The target is ribosome-binding factor A from a Chloroflexota bacterium.

Target sequence: MAHRKERADSFIQQELTIILRDKVRDPRVAALTITEVSLTQDRRLARVYVASFADQDTIKEGLAALESAKGVLRRELARVLHWPWTPELIFRLDRSWQQGERIDQLLDEVRREREAQEETVDRDSAADSDGNPAP

Starting binder sequence: NKIKKRKLLRKLLKFFKFIKKFLRIAYEYAKKRGNKEGMKIVKEAMKAAFEVFKELEDEILNQ

Predicted complex (target, then binder):
Amino acid sequence: MAHRKERADSFIQQELTIILRDKVRDPRVAALTITEVSLTQDRRLARVYVASFADQDTIKEGLAALESAKGVLRRELARVLHWPWTPELIFRLDRSWQQGERIDQLLDEVRREREAQEETVDRDSAADSDGNPAP
Amino acid sequence: NKIKKRKLLRKLLKFFKFIKKFLRIAYEYAKKRGNKEGMKIVKEAMKAAFEVFKELEDEILNQ
């Protein structure tokens, strides 16, 4: 099960990487690199994670350009998948890859602020953590 | 050749996924120990690995 999902994820990442190079000539998209693809279990949705070490404005423009190209990307993906359907594409920034230090600093600030206002959370914070990838 | 390009890219993506996982584990280990210098070193390694990955990816795709 995990091997089949990994193979499908990797195949879609591979093909989208090629499609982006061949069919989308927008230099704003070229600033982004696809680092991971995660399909849902029903294969209806593909989360496409991108990363870049460019500044925030460049990343923002690249993501917007990528959203504008979503239809073309999905159409080209359909041509190579040969599935009865083509998953929807959702683009996400891969924060675990490029912003670990900033993310850690932000989390520390949020934690300090929460501890300052906190005790009400003490009740039983079966709070969601972001360790659970959604199927 | 198209088949060769795809095979190389697939191998690169698999290898890079392994490297990413390894570096993430190393970063979390340093973080748990409060080792700020280790966290910084791993973070620089992550950036370097990403840059190498992008260069190799570009090389493969330009074939």

Every structure and every outcome here was computed, with binding judged from the interfaces of predicted structures, and nothing was measured in a laboratory.

### Variant 1: K31E/K43Y

The first variant changed a lysine on each of the binder's two helices. K31, on helix 1, formed a salt bridge with the target's D104. K43, on helix 2, lay against G100 and paired with the acidic E101. K31E/K43Y, when placed in the starting design, was predicted to leave binding where it was, so the starting design remained the current lead. E31 now paired with the target's R102, while Y43 spread over F53, Q99, G100 and I103. New charge pairing and aromatic contact may have offset the two lost salt bridges.

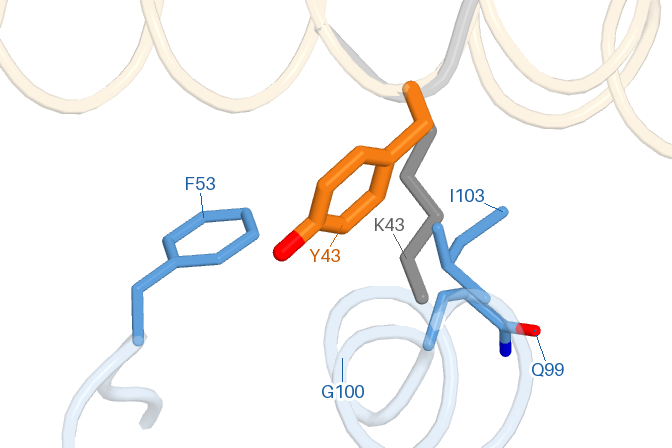
Close-up of K43Y, with the old side chain in gray, the new one in orange and the target's F53, Q99, G100 and I103 in blue; the old binder is laid onto the new pose. Dashes in these pictures mark polar contacts in a single prediction; some don't hold up in repeat predictions, and the text doesn't count them.

### Variant 2: K20N/M39H/F50Y

K20, on helix 1, paired with the target's acidic E36 and D94 and lay along W97. On helix 2, M39 made only slight contact with D104, whereas F50 was buried among T33, T35, A51, S52, F53 and W97. Summary for K20N/M39H/F50Y: a large predicted setback, and the variant was dropped. N20 kept W97 and hydrogen-bonded to the backbone of S96, but lost both salt bridges. Y50 gained hydrogen bonds to A31 and T33 yet no longer touched T35, A51 or W97. The added hydroxyl probably suited this largely nonpolar site poorly, though three changes came together and the whole pose moved.

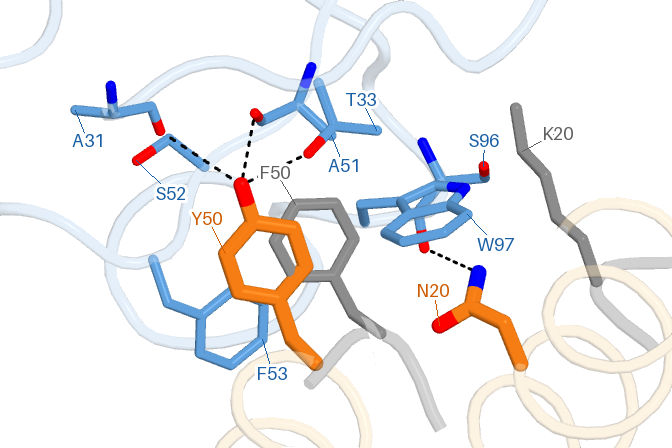
Close-up of F50Y and K20N, with the target's A31, T33, A51, S52, F53, S96 and W97 drawn.

### Variant 3: K17E/L61I

K17, on helix 1, came close to the target's E6 without a firm contact. L61, near the end of helix 2, rested on R21. What K17E/L61I did, basically, was reduce predicted binding, so the lead did not change. I61 touched T17 and I18 as well as R21, but L9 lost T17 and L13 lost Q14. E17 sat loosely near T35. Placing a negative charge near the acidic E6 may have hurt, but the two changes cannot be separated.

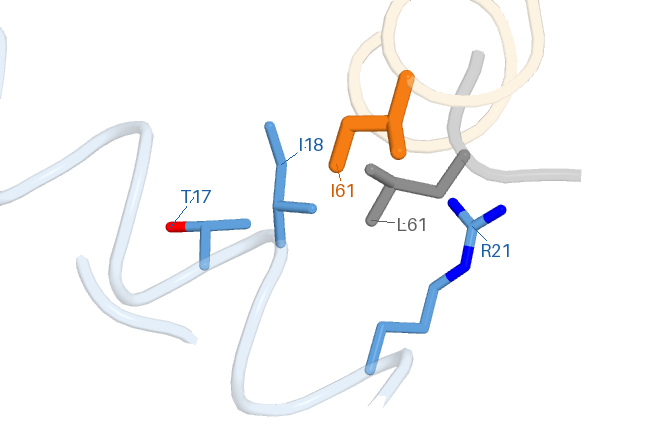
Close-up of L61I, with the target's T17, I18 and R21 drawn.

### Variant 4: F16A/Y27H/E57D

Here three side chains became smaller. F16 lay against the target's W97; Y27 rested on G100 and D104 and hydrogen-bonded to D104; E57, on helix 2, lay against T17. Here is what F16A/Y27H/E57D did to this binder: it lowered the predicted affinity, and the lead stood. A16 only grazed W97, H27 only grazed D104, and D57 left T17 for a loose approach to R21. The likeliest general reason is lost contact surface, with no single change to blame.

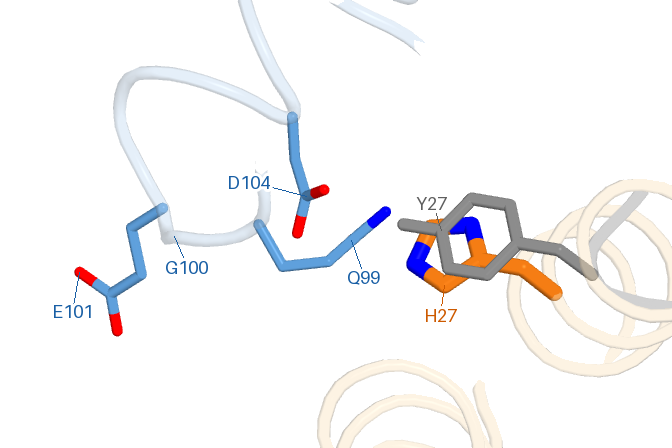
Close-up of Y27H, with the target's Q99, G100, E101 and D104 drawn.

### Variant 5: K47I/E57Q

Both changes were on helix 2, where K47 lay against the target's F53 and E57 against T17. With K47I/E57Q, the predicted hold of the binder on the target was unchanged, and the lead was kept. Q57 still rested on T17, while I47 touched F53 only lightly. Elsewhere, K31 lost its salt bridge with D104 and K54 its hydrogen bond to T33. Those losses might have been expected to lower the predicted binding, so the contacts do not fully explain the result.

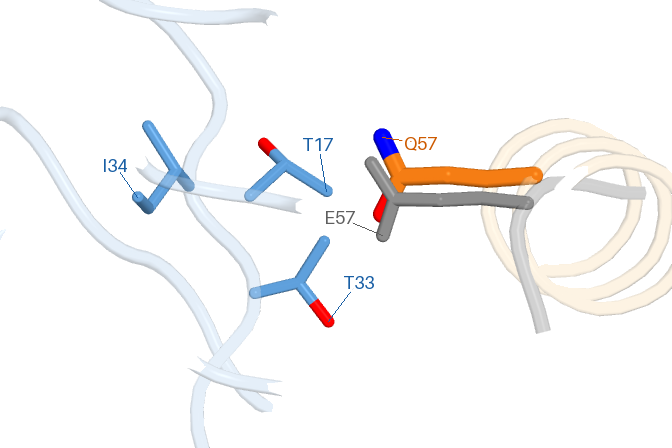
Close-up of E57Q, with the target's T17, T33 and I34 drawn.

### Variant 6: Y27M/K43H

This variant returned to two positions near the target's G100 and D104: Y27, which touched both, and K43, which lay on G100 and paired with E101. Y27M/K43H, when placed in the current lead, was predicted to leave binding where it was, and it was not carried forward. M27 held no steady contact. H43 touched G100 and I103 and hydrogen-bonded to D104, which may have compensated for the contacts lost by Y27 and K31.

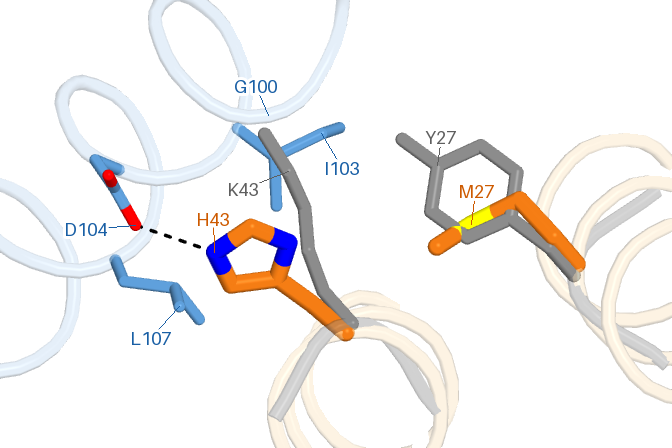
Close-up of K43H and Y27M, with the target's G100, I103, D104 and L107 drawn; the old binder is laid onto the new pose.

### Variant 7: K40R/Q63M

K40, on helix 2, and Q63, in the tail at the binder's end, had no steady contact with the target. Summary for K40R/Q63M: a predicted improvement, and this variant became the current lead. Neither new residue gained a steady contact. L61 picked up T17, while K54 lost its hydrogen bond to T33 and K31 some of its contact with D104. The contacts do not explain the gain.

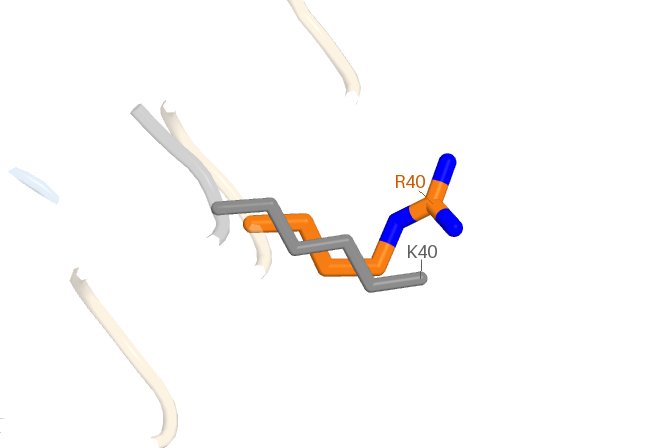
Close-up of K40R, with no target residue close enough to be drawn.

### Variant 8: F50T/F53I/K54R

All three changes fell on one stretch of helix 2. F50 was buried among the target's T33, A51, S52, F53 and W97; F53 rested on T33; K54 lightly approached A30, A31 and T33. What F50T/F53I/K54R did, basically, was reduce predicted binding by a wide margin, so the lead was kept. The model could not place the altered residues reliably, and their new contacts cannot be read. Replacing a large aromatic side chain with small, polar threonine at position 50 is a plausible cause, but not an isolated one.

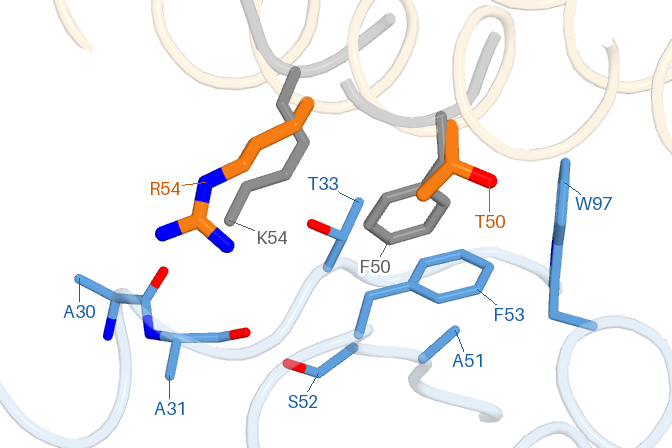
Close-up of F50T and K54R, with the target's A30, A31, T33, A51, S52, F53 and W97 drawn; the variant is laid onto the earlier design's pose.

### Variant 9: K20R/R24M/L61I

In the current lead, K20 paired with the target's D94, hydrogen-bonded to S96 and lay on W97. R24, one turn along helix 1, had no steady contact, and L61 touched T17, I18 and R21. Here is what K20R/R24M/L61I did to this binder: it lowered the predicted affinity, and the lead remained. R20 kept D94 and W97 but lost S96, M24 reached S96, and I61 kept only R21. The shrunken contact around position 61 may have contributed.

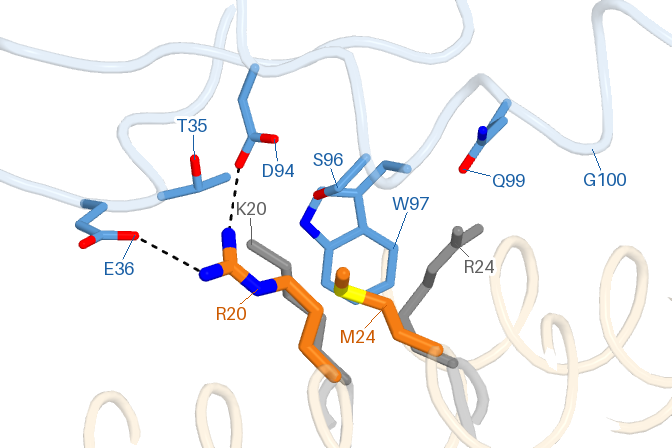
Close-up of K20R and R24M, with the target's T35, E36, D94, S96, W97, Q99 and G100 drawn.

### Variant 10: L9M/K47P

L9, on helix 1, rested on the target's Q14, T17 and I18, and K47, on helix 2, on F53. With L9M/K47P, the predicted hold of the binder on the target loosened greatly, and the variant was set aside. M9 kept only Q14, P47 only brushed F53, and the pose shifted. Proline disrupts helices, so K47P is the likelier culprit, though L9M was never tested apart from it.

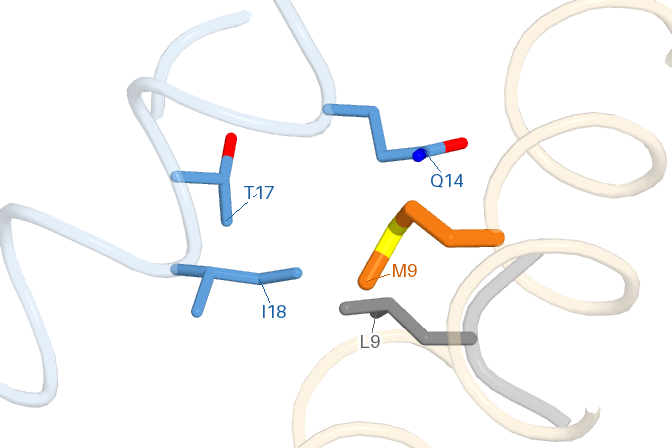
Close-up of L9M, with the target's Q14, T17 and I18 drawn.

### Variant 11: R6E/R10K

Near the start of helix 1, R6 paired with the target's E15 and lay on Q14 and I18, while R10 approached Q14 only loosely. R6E/R10K, when placed in the current lead, was predicted to shift binding unfavorably, leaving the lead in place. E6 now put a negative charge beside the negative E15, and the repulsion probably hurt. K2 formed a salt bridge with E15, but evidently did not make up the difference. K10 behaved much as R10 had.

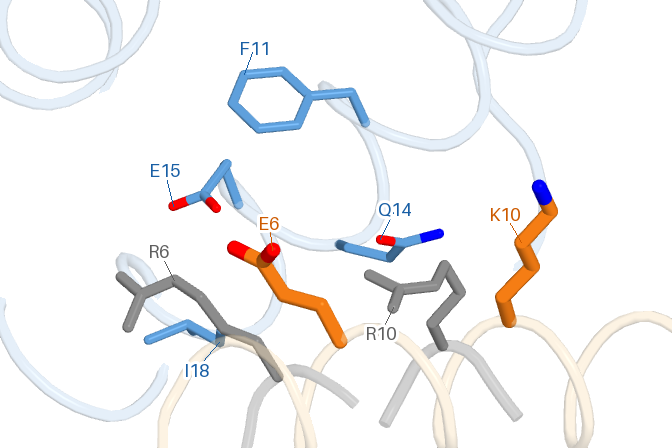
Close-up of R6E and R10K, with the target's F11, Q14, E15 and I18 drawn.

### Variant 12: R10K/M46Y

R10K appeared again, now with a change at M46, a helix 2 residue resting on the target's W97. Summary for R10K/M46Y: a neutral change by prediction, and the lead did not move. Y46 stayed on W97, while F16, K20 and F50 all lost contact with it as the pose shifted. K20 gained a hydrogen bond to the backbone of T35. Aromatic contact from Y46 may have balanced the losses. Since R10K was tolerated here, R6E looks the more likely problem in the previous variant.

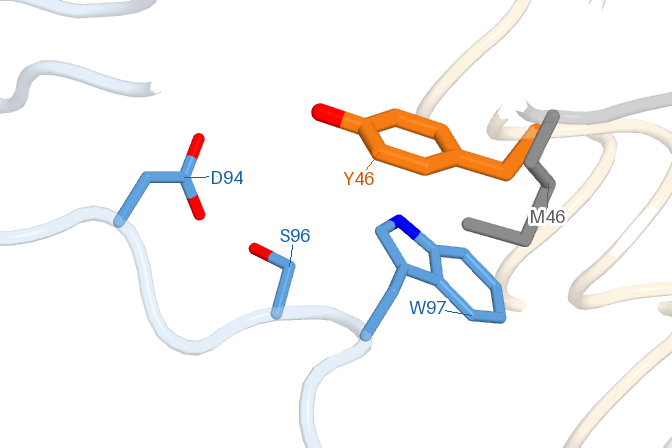
Close-up of M46Y, with the target's D94, S96 and W97 drawn.

### Variant 13: M46Y/E57I

The tyrosine at 46 was next paired with a change at E57, which lay against the target's T17. What M46Y/E57I did, basically, was boost predicted binding, and it became the current lead. Y46 again rested on W97, and I57 sat loosely among T17, R21 and T33. F16 gained T35 and K54 gained T33. Removing a charge that had no basic partner may have helped, but E57I was never tested without M46Y.

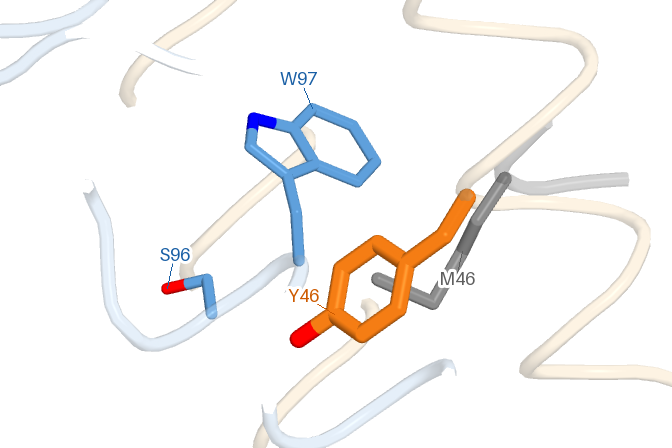
Close-up of M46Y, with the target's S96 and W97 drawn.

### Variant 14: Y27R/K43R

In the new lead, Y27 had no steady contact, and K43 paired with the target's D104. Here is what Y27R/K43R did to this binder: it kept the predicted affinity unchanged, so the lead was retained. R27 hydrogen-bonded to the backbone of S96 and lay on W97, while R43 paired with E101 instead of D104. One acidic partner replaced another, which fits a neutral result.

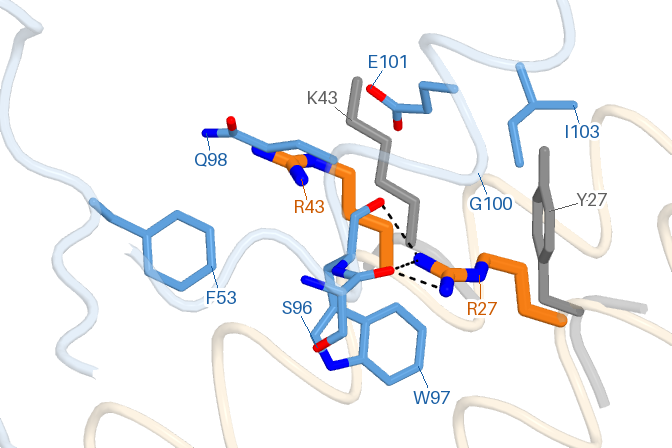
Close-up of K43R and Y27R, with the target's F53, S96, W97, Q98, G100, E101 and I103 drawn.

### Variant 15: K20T/F50L

K20 paired with the target's E36 and D94, and F50 filled the space around T33, T35, A51, S52 and F53. With K20T/F50L, the predicted hold of the binder on the target loosened greatly, and the lead stood. T20 had no steady contact, and L50 reached only T33 and A51. The lost charge pairing and the lost aromatic surface could each have contributed.

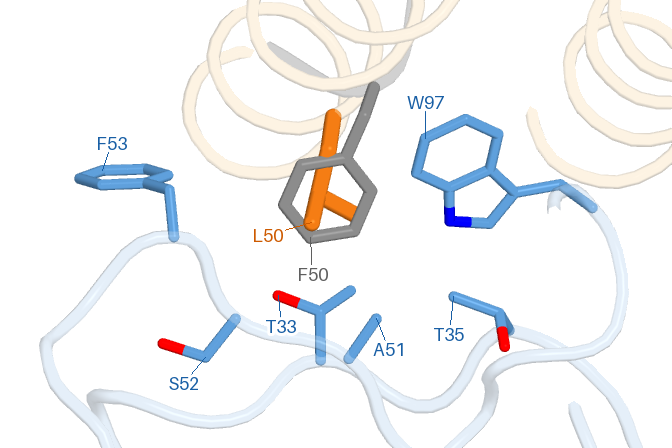
Close-up of F50L, with the target's T33, T35, A51, S52, F53 and W97 drawn.

### Variant 16: R10T/K43M

R10 still only approached the target's Q14, and K43 held its salt bridge with D104. R10T/K43M, when placed in the current lead, was predicted to shift binding unfavorably, and it was not adopted. T10 gained a hydrogen bond to Q14, and M43 lay on G100 and I103. Methionine cannot pair with an acid, and its nonpolar contacts may not have covered that loss.

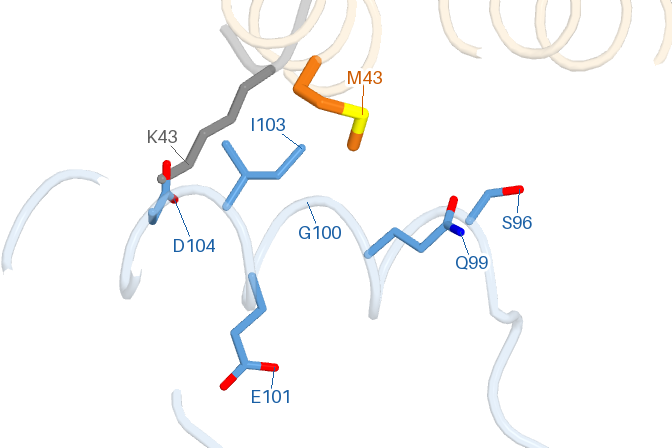
Close-up of K43M, with the target's S96, Q99, G100, E101, I103 and D104 drawn.

### Variant 17: L13I/K43Y/E44K

L13, on helix 1, rested on the target's Q13 and Q14; K43 paired with D104; its neighbor E44 touched nothing steadily. Summary for L13I/K43Y/E44K: a predicted improvement, and this variant became the current lead. I13 kept both glutamines. Y43 lay across F53, W97, G100, E101 and D104, while K44 took over the salt bridge with D104. Gaining aromatic contact without giving up the charge pairing is a reasonable explanation, though the three changes were not separated.

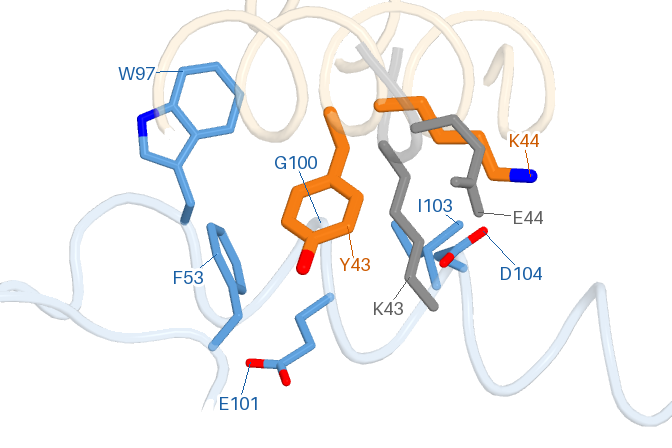
Close-up of K43Y and E44K, with the target's F53, W97, G100, E101, I103 and D104 drawn.

### Variant 18: R40W/Y46W/L61Y

R40 now paired with the target's D104 and D108 and touched L107, despite lying near the like-charged R111. Y46 rested on F53 and W97, and L61 on R21. What R40W/Y46W/L61Y did, basically, was reduce predicted binding by a wide margin, and the lead was kept. W40 held D104 by a hydrogen bond but lost the salt bridges, W46 lost F53, and Y61 gained D22. Losing the positive charge at 40 may have mattered most, but the variant does not isolate it.

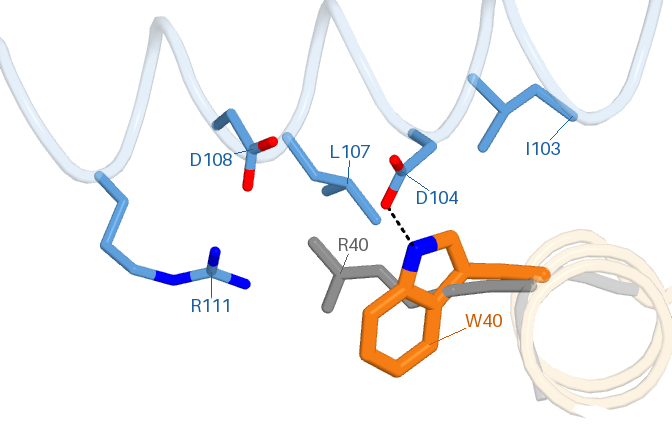
Close-up of R40W, with the target's I103, D104, L107, D108 and R111 drawn.

### The final design

The best design overall was the lead set by L13I/K43Y/E44K, which also carried K40R/Q63M and M46Y/E57I. It was predicted to bind far better than the starting design.

Final binder sequence: NKIKKRKLLRKLIKFFKFIKKFLRIAYEYAKKRGNKEGMRIVYKAYKAAFEVFKELIDEILNM

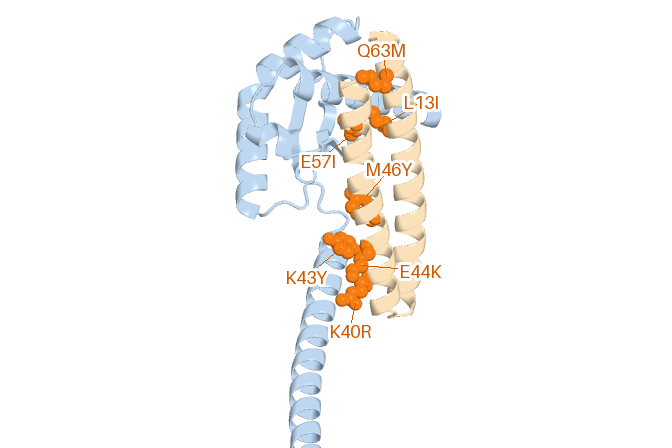
The whole final complex, with the target in pale blue, the binder in pale orange and the side chains that differ from the start as orange spheres.

### What this target wants from a binder

The predictions favor a large, nonpolar aromatic at position 50, against the target's T33, T35, A51 and F53. Tyrosine, threonine and leucine there all came with large predicted losses, though always alongside other changes. They also favor tyrosine at 43 and 46, near F53 and W97, but each was neutral in one pairing and part of a gain in another, so the benefit may depend on context.

Positive charge suits the target's acidic residues: R6 facing E15, R40 and K44 facing D104, and K20 near E36 and D94. Every replacement of K20 accompanied a predicted loss, even arginine. Leucine seems preferable at 61, since isoleucine and tyrosine appeared only in variants that were predicted to do worse. Position 27 was more forgiving, as methionine and arginine were both tolerated.

What the predictions advise against is acid near E15, proline within helix 2, and small or polar replacements at the buried aromatic position 50.